# A nanobody interface on CheW

The target is the chemotaxis protein CheW from Carnobacterium, or possibly one domain of it. CheW proteins couple bacterial chemoreceptors to the kinase CheA.

Target sequence: MEKFIVFTSNHQNFAIPITDVEKIIIMEQPTKIPDTSSYLLGAIPYDENLLPIIDLSERLFKQATAITATTKVIVAEWKTFKIGLVVDDVLSVSNFEEVQAEEA

The binder is a nanobody of 117 residues. Both chains are numbered sequentially, with no antibody numbering scheme.

Starting nanobody: QVQLVESGGGLVQAGGSLRLSCAASGITVRLEIMAWYRQDPGKQRALVARIWWGGITRYDDSVKGRFTISRDNAKNTVHLQMNSLKPEDTAVYYCNAADVERFEEYWGQGTQVTVSS

Predicted starting complex, target first:
């Protein structure tokens, strides 16, 4: 049985396997990286490393996420590095069979 | 087409030094997260050193103080200076580039480092 975290981006539901998620944190102001795309908001210090912060809605739909004091970031593992995905909201933990989440 | 080409490996006596180089094409190393990994026979690749934007670096505990990762943006090259080498540093070393904007990861073909006692 595989569990997924269900979240929203640009008012659409997405799912990511919980085994790919390290944790969910509150958005911190990232340090910008010059000469990069608009959806790479920058990086934050994380676990003695740097965590790049991706605005998923901007990446997928060209619609920037409205950042507030409660905005959440999903810290996901992908291959050899971690990324922070800014999302609209985190809805639930659900059980799915073979559901694939589309990530930026 | 992205290509990472490692060089600088070889046989060296314990206590010696080597400098590994990774020449990149198809990407700009300044804009990528660059790393060196090592692979022992029958094992998965393990992180040795990583360099982020702005020159921030991290090292595996076993190499801290002995190895230094750096990049030369003008030559589009990443280096690993390996000092005070030990026999346990013997492995194949791989250059890695993580292109966060494209969600792509690239690997070189590896260079053998052998440290004799």
């Amino acid at each position: 049985m595989e569990k997924f975290i269900v979240f929203t981006s640009n008012h659409q539901n997405f799912a990511i396997p919980i085994t790919d998620v390290e944790k969910i944190i509150i958005m911190e102001q990232p340090t910008k990286i010059p000469d990069t795309s608009s959806y790479l908001l920058g990086a934050i210090p994380y676990d003695e490393n740097l965590l790049p912060i991706i605005d998923l809605s901007e990446r997928l739909f060209k619609q920037a996420t409205a950042i507030t004091a409660t905005t959440k970031v999903i810290v996901a593992e992908w291959k050899t590095f971690k990324i922070g995905l800014v999302v609209d909201d985190v809805l639930s933990v659900s059980n799915f069979e073979e559901v694939q989440a589309e990530e930026a | 087409q992205v290509q990472l080409v490692e060089s600088g490996g070889g046989l060296v006596q314990a206590g010696g030094s080597l400098r590994l180089s990774c020449a990149a094409s198809g990407i700009t190393v300044r804009l990528e997260i660059m790393a060196w990994y090592r692979q022992d026979p029958g094992k998965q690749r393990a992180l040795v050193a990583r360099i982020w934007w702005g020159g921030i670096t991290r090292y595996d505990d076993s190499v801290k103080g002995r190895f230094t990762i750096s990049r030369d943006n003008a030559k589009n090259t990443v280096h690993l200076q390996m000092n005070s080498l030990k026999p346990e540093d013997t492995a194949v070393y791989y250059c890695n580039a993580a292109d966060v904007e494209r969600f792509e990861e690239y690997w070189g073909q590896g260079t053998q480092v052998t440290v004799s006692s």

The site on CheW centres on strand residues, including L50, P52, I54, W78, F81 and I83. Around them lie the loop from I33 to L40, the polar pair E48 and N49, the loop residues K79 and T80, and R59 on a helix. All structures and binding effects described here are inferred by computation, not observed in experiments.

Each step mutates the best design so far, called the reference. A variant replaces the reference only if it comes out ahead.

## CDR2 beside CheW E48 to L50

Step 1 makes the mutation W52V. The nanobody's W52 lies against CheW N49 and L50 and hydrogen bonds to the L50 backbone. The variant comes out behind in the prediction. It cannot be placed reliably on the target, perhaps because valine is too small to cover the surface that an aromatic ring spans.

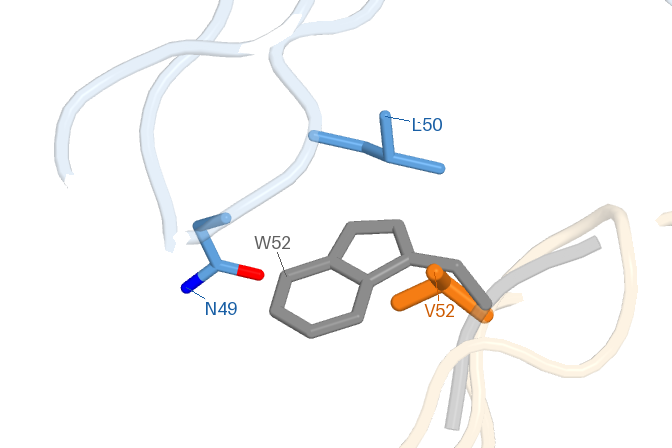
W52V beside CheW N49 and L50, with the old side chain in gray, the new one in orange and target residues in blue. Dashes in these pictures mark polar contacts in a single prediction; some don't hold up in repeat predictions, and the text doesn't count them.

Step 2, R58V, replaces a CDR2 arginine that touches CheW E48 and N49 and hydrogen bonds to the E48 backbone. The prediction puts the two designs about level. Valine keeps only the N49 contact, while the nanobody's W52 gains a hydrogen bond to N49 and touches P52. Either these gains compensate, or the arginine contributes little.

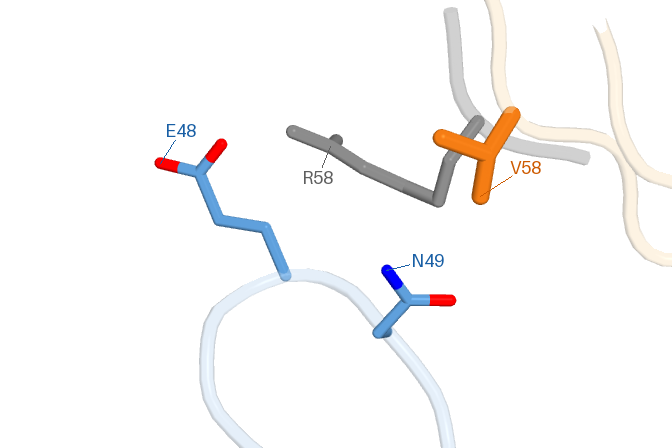
R58V with CheW E48 and N49.

Step 3 combines I56K and R58N in CDR2. I56 rests against CheW L50, and R58 meets E48 and N49. This pair comes out ahead in the prediction and becomes the reference. K56 lies along N49 and L50 and hydrogen bonds to the E48 backbone, while N58 bonds to that backbone and to N49. Elsewhere, the nanobody's R50 gains a hydrogen bond to CheW T80, as E105 and W107 lose their packing there. Lysine plausibly suits this edge by offering both a hydrocarbon stem and a polar tip, but this step cannot divide the credit.

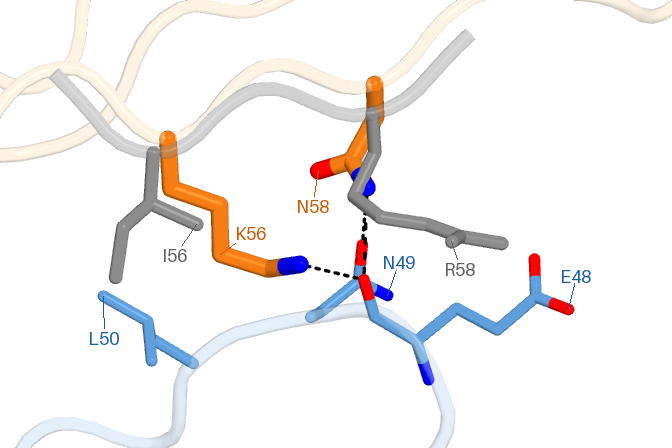
I56K and R58N with CheW E48, N49 and L50.

## CDR1, CDR2 and the approach to CheW F81

Step 4 is L31F, at a CDR1 leucine that only grazes CheW P34 and D35. In the prediction, it falls behind the reference. No dependable binding arrangement emerges. So light a contact does not explain the loss, though the leucine may help to shape its own loop.

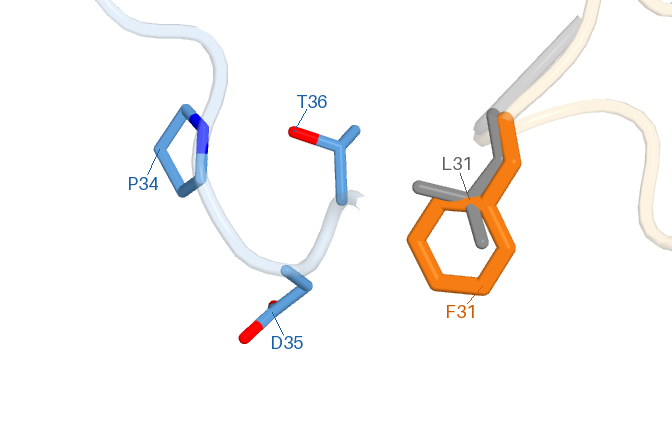
L31F near CheW P34, D35 and T36.

Step 5 introduces W52Y, where the tryptophan covers CheW N49 and L50. The result is a near tie in the prediction, so W52 stays. Tyrosine covers the same residues and hydrogen bonds to N49, although the nanobody's Y37 and R50 lose their bonds to T80. Set beside W52V, this suggests that the position needs a broad ring, and that either tryptophan or tyrosine can supply it.

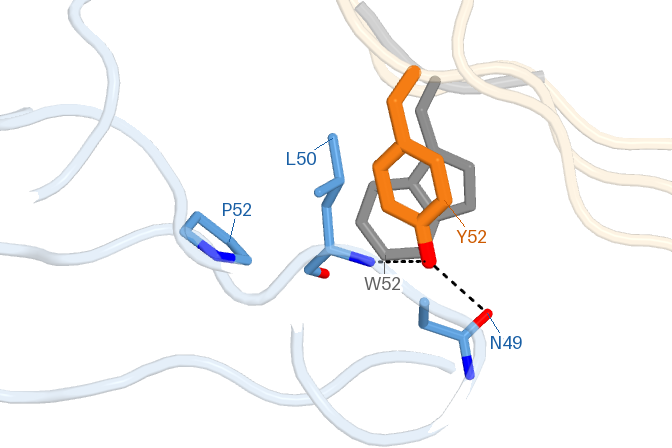
W52Y with CheW N49, L50 and P52.

In step 6, A98E changes a CDR3 alanine that sits against CheW F81. The variant comes out behind in the prediction. Glutamate still touches F81 and forms a hydrogen bond to T80, but the nanobody's Y37 loses its hold on T80. A larger, charged group probably fits poorly beside the phenyl ring, even with a polar partner nearby.

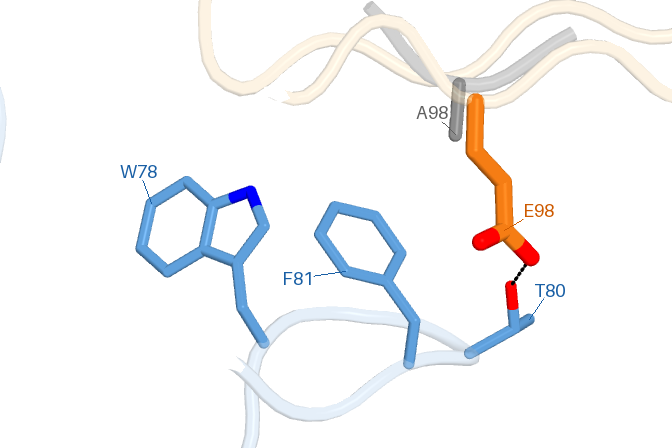
A98E with CheW W78, T80 and F81.

Step 7, I33A, shortens the nanobody's I33, a CDR1 residue that also leans on CheW F81. The prediction places it far behind. With no trustworthy model of the complex, the cause is uncertain, but alanine probably leaves a gap where isoleucine covers the ring.

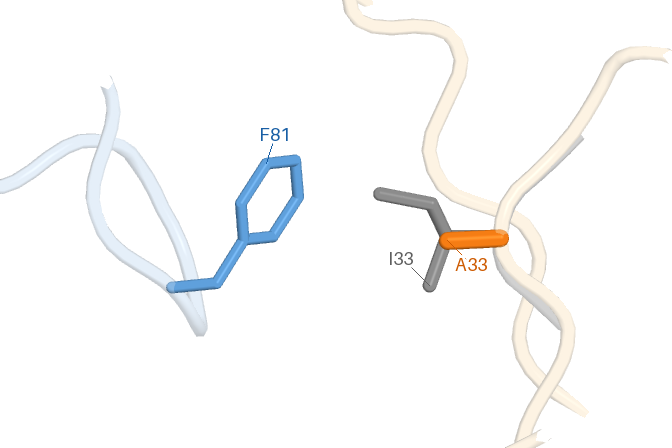
The nanobody mutation I33A beside CheW F81.

## CDR3 across the strands and the S37 loop

Step 8 is F103H. The nanobody's F103 contacts CheW R59, W78, I83 and A104. Histidine ends up behind in the prediction. It retains R59 and W78 but loses I83 and A104, and although CDR2 picks up some packing, its R50 no longer bonds to T80. A more polar ring seems a poorer match for this largely hydrophobic patch.

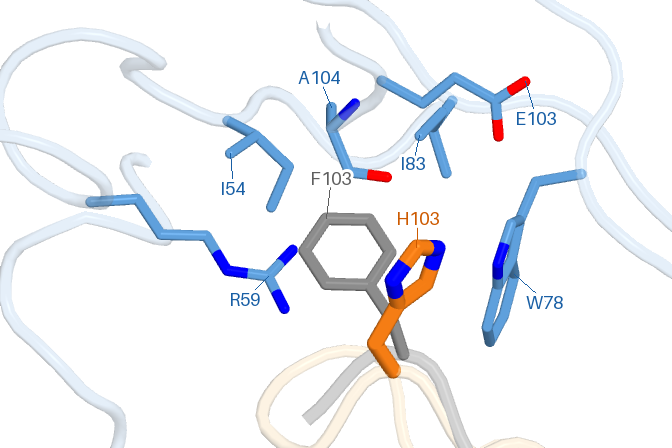
F103H with CheW I54, R59, W78, I83, E103 and A104.

Step 9 makes E101Q. The nanobody's E101 lies against CheW T36, Y39 and L40. It hydrogen bonds to both the side chain and backbone of S37, and its own backbone bonds to Y39. Glutamine comes out ahead in the prediction and is carried forward. The hydrogen bonds persist and only the packing against Y39 disappears, so added contacts do not explain the gain. A neutral amide may simply cost less to remove from water than a carboxylate with no salt-bridge partner.

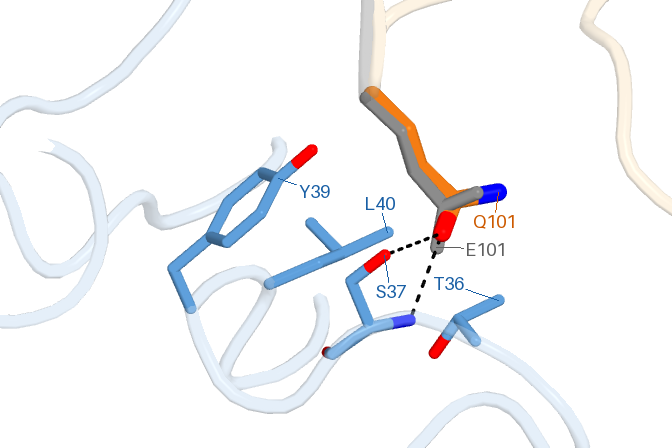
E101Q with CheW T36, S37, Y39 and L40.

Step 10, A98G, removes the methyl group that meets CheW F81. The prediction puts this variant ahead, making it the new reference. Glycine hardly reaches F81, while the nanobody's E105 regains its packing against T80. Taken with A98E, this suggests that space is limited here, or that a more flexible backbone helps CDR3 to settle.

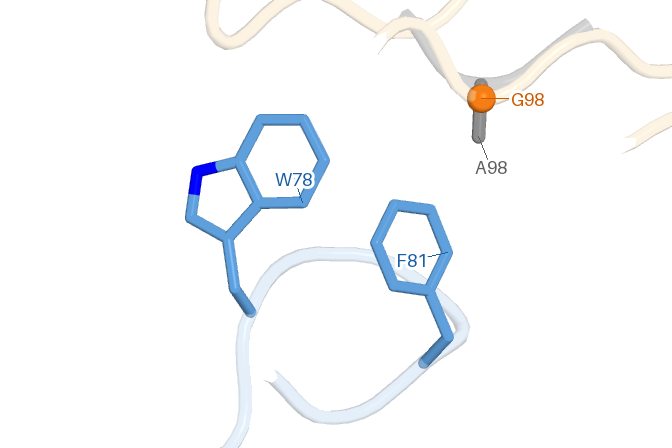
A98G with CheW W78 and F81.

## CDR1 and the supports along CDR2

Step 11 is L31I, at the leucine that lightly brushes CheW P34, D35 and T36. It comes out far behind in the prediction. Isoleucine makes no consistent contact with the target, and neighbouring interactions shift. The nanobody's W53 loses CheW I33 and A43, W52 exchanges packing on N49 for a hydrogen bond and a P52 contact, and R30 bonds to the P34 backbone. Since phenylalanine also falls behind, leucine's particular shape may position CDR1 and the adjacent CDR2.

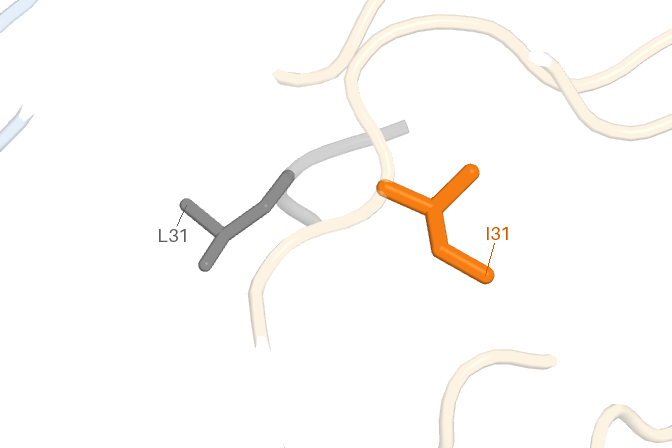
L31I, with the old binder laid onto the new pose and no CheW residue close enough to be drawn.

In step 12, R50S replaces the CDR2 arginine that hydrogen bonds to the backbone of CheW T80. The variant trails the reference by a wide margin in the prediction. Serine has no lasting target contact, and the nanobody's N58 also loses its bond to the E48 backbone. Arginine's reach and donor groups probably anchor this side of the interface.

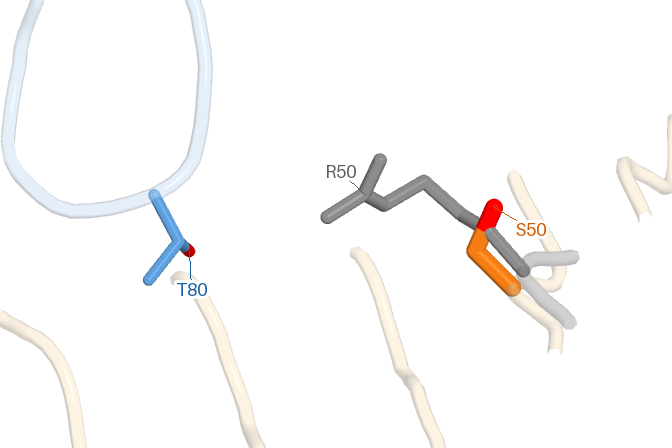
R50S near CheW T80.

Step 13 introduces W53H. This CDR2 tryptophan spans CheW I33, A43 and P52. Histidine lands far behind in the prediction. It reaches only I33, and a new contact between the nanobody's W52 and CheW P52 does not make up the difference. This nonpolar surface appears to need a large hydrophobic ring.

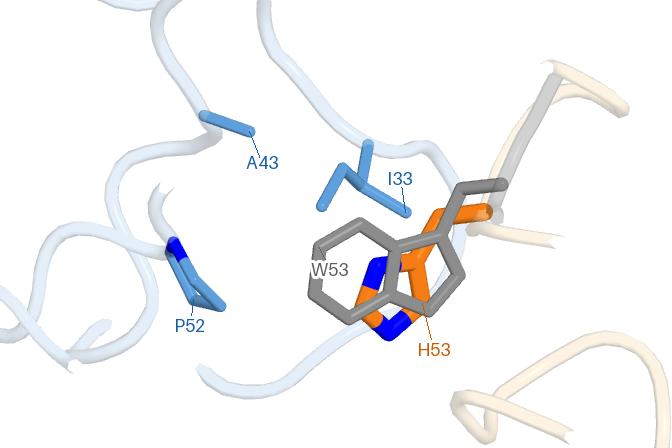
W53H with CheW I33, A43 and P52.

## Contacts around the rim of the site

Step 14 pairs R50L with Q101L. R50 bonds to the CheW T80 backbone, while Q101 touches T36 and L40 and bonds to S37 and Y39. Together the mutations come out far behind in the prediction. The complex cannot be modelled with confidence. Leucine side chains cannot form hydrogen bonds, which could matter at both positions, but their separate effects are unknown.

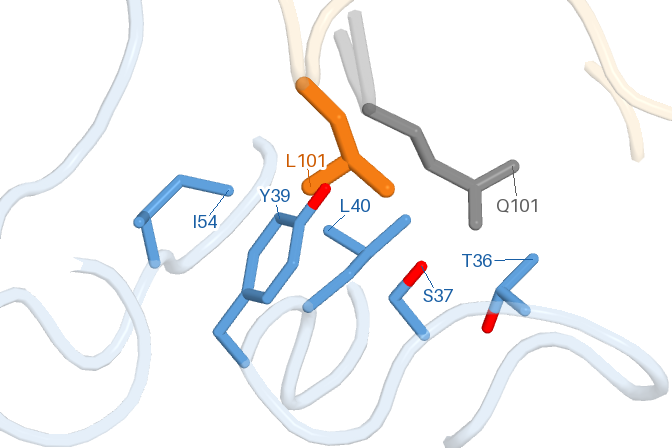
Q101L with CheW T36, S37, Y39, L40 and I54, the variant laid onto the earlier design's pose.

Step 15, F103Y, adds a hydroxyl to the CDR3 ring that now contacts CheW I54, R59 and W78. The prediction leaves tyrosine behind the reference. It keeps R59 and W78 but loses I54, and the nanobody's N58 gives up its bond to N49. As with histidine, the more polar ring misses an isoleucine, which suggests a preference for a purely hydrocarbon side chain.

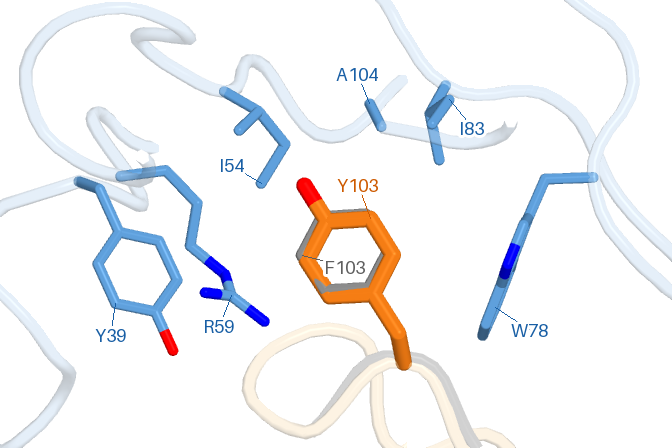
F103Y with CheW Y39, I54, R59, W78, I83 and A104.

Step 16 combines R50S and N58D. R50 bonds to the CheW T80 backbone, and N58 to the E48 backbone and N49. This variant comes out far behind in the prediction. Both new residues merely skim N49, though the nanobody's F103 gains contact with I83. Aspartate might be repelled by E48, but R50S alone already causes a large predicted loss, so little can be concluded about N58D.

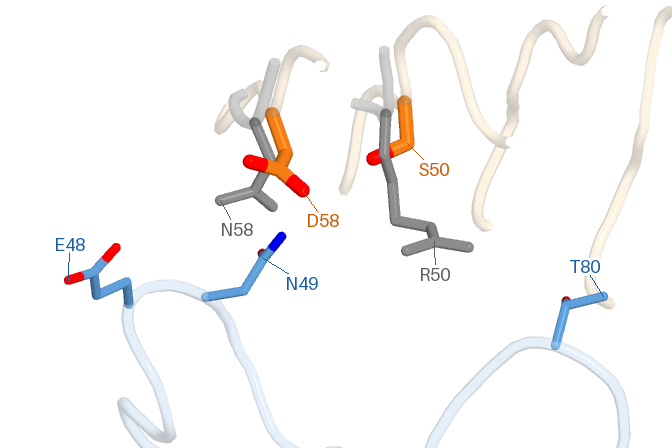
R50S and N58D with CheW E48, N49 and T80.

Step 17 is E105A, at a CDR3 glutamate that lies against CheW K79 and T80 and hydrogen bonds to T80. Alanine moves ahead in the prediction and joins the reference. It still touches both residues. The nanobody's N96 now contacts and hydrogen bonds to T80, and the F103 backbone bonds to W78, while Y37 loses its packing against T80. The smaller side chain may let CDR3 sit closer, with its neighbours supplying the polar contacts.

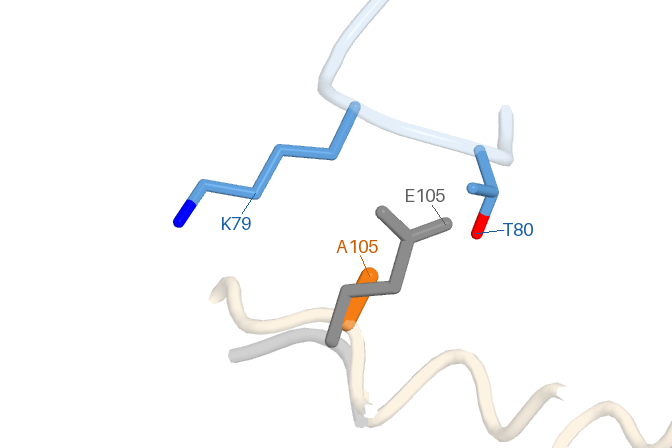
E105A with CheW K79 and T80.

In step 18, N58R restores the original arginine in place of an asparagine that bonds to the CheW E48 backbone. The designs come out roughly even in the prediction, and N58 remains. Arginine forms a salt bridge with E48 and a hydrogen bond to N49, and the nanobody's W52 bonds to the L50 backbone. However, K56 loses its bond to E48 and F103 loses I83. Position 58 thus appears tolerant, hinting that I56K supplies much of the gain in step 3.

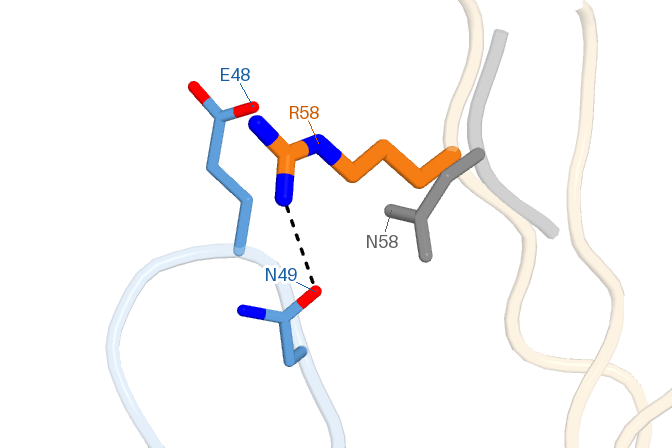
N58R with CheW E48 and N49.

Step 19 makes Q101T, at the glutamine that touches CheW T36 and L40 and bonds to S37 and Y39. Threonine falls far behind in the prediction. Only the bond from its backbone to Y39 survives. It is probably too short to reach S37, as both glutamate and glutamine do.

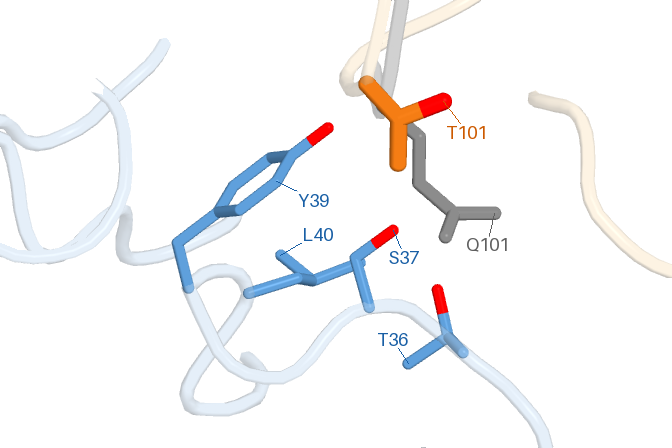
Q101T with CheW T36, S37, Y39 and L40.

## The whole interface

The best design is the one from step 17, carrying I56K, R58N, A98G, E101Q and E105A. It comes out far ahead of the starting nanobody in the prediction, and its interface is modelled with confidence.

Final nanobody: QVQLVESGGGLVQAGGSLRLSCAASGITVRLEIMAWYRQDPGKQRALVARIWWGGKTNYDDSVKGRFTISRDNAKNTVHLQMNSLKPEDTAVYYCNAGDVQRFEAYWGQGTQVTVSS

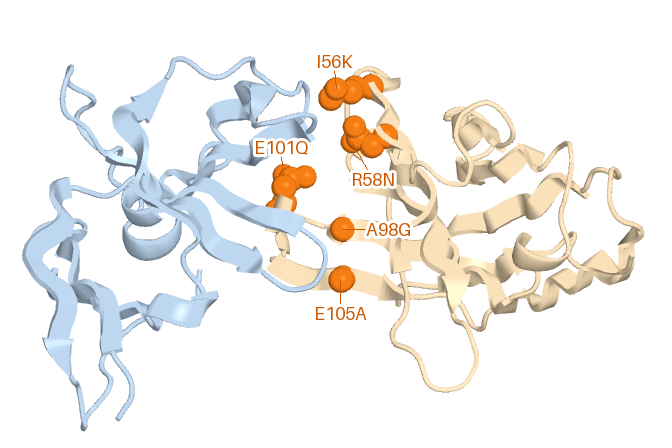
The final complex, with CheW in pale blue, the nanobody in pale orange and the side chains that differ from the start as orange spheres.

The predictions favor hydrophobic cover over the CheW strands. On the nanobody, this means W53 against CheW I33, A43 and P52, isoleucine at position 33 against F81, and phenylalanine at 103 against I54, W78 and I83. Position 52 takes tryptophan or tyrosine over N49 and L50. The nanobody's V100 also lies on this surface, and its R30 and E104 form salt bridges with CheW D35 and K79, but none of these is tested by mutation.

Around the rim, the predictions favor polar side chains long enough to reach their partners: R50 to the CheW T80 backbone, Q101 to S37 and, with less certainty, K56 to the E48 backbone. Position 58 accepts asparagine, arginine or valine. Near CheW K79 to F81, small residues do best, with glycine at nanobody position 98 and alanine at 105.

The changes to avoid are shrinking the nanobody side chains at 33, 50, 52, 53 or 101 as far as those tried here, making the ring at 103 more polar, and placing glutamate at 98. Leucine at 31 is also best retained: it makes little contact with CheW, yet both replacements come out behind in the prediction.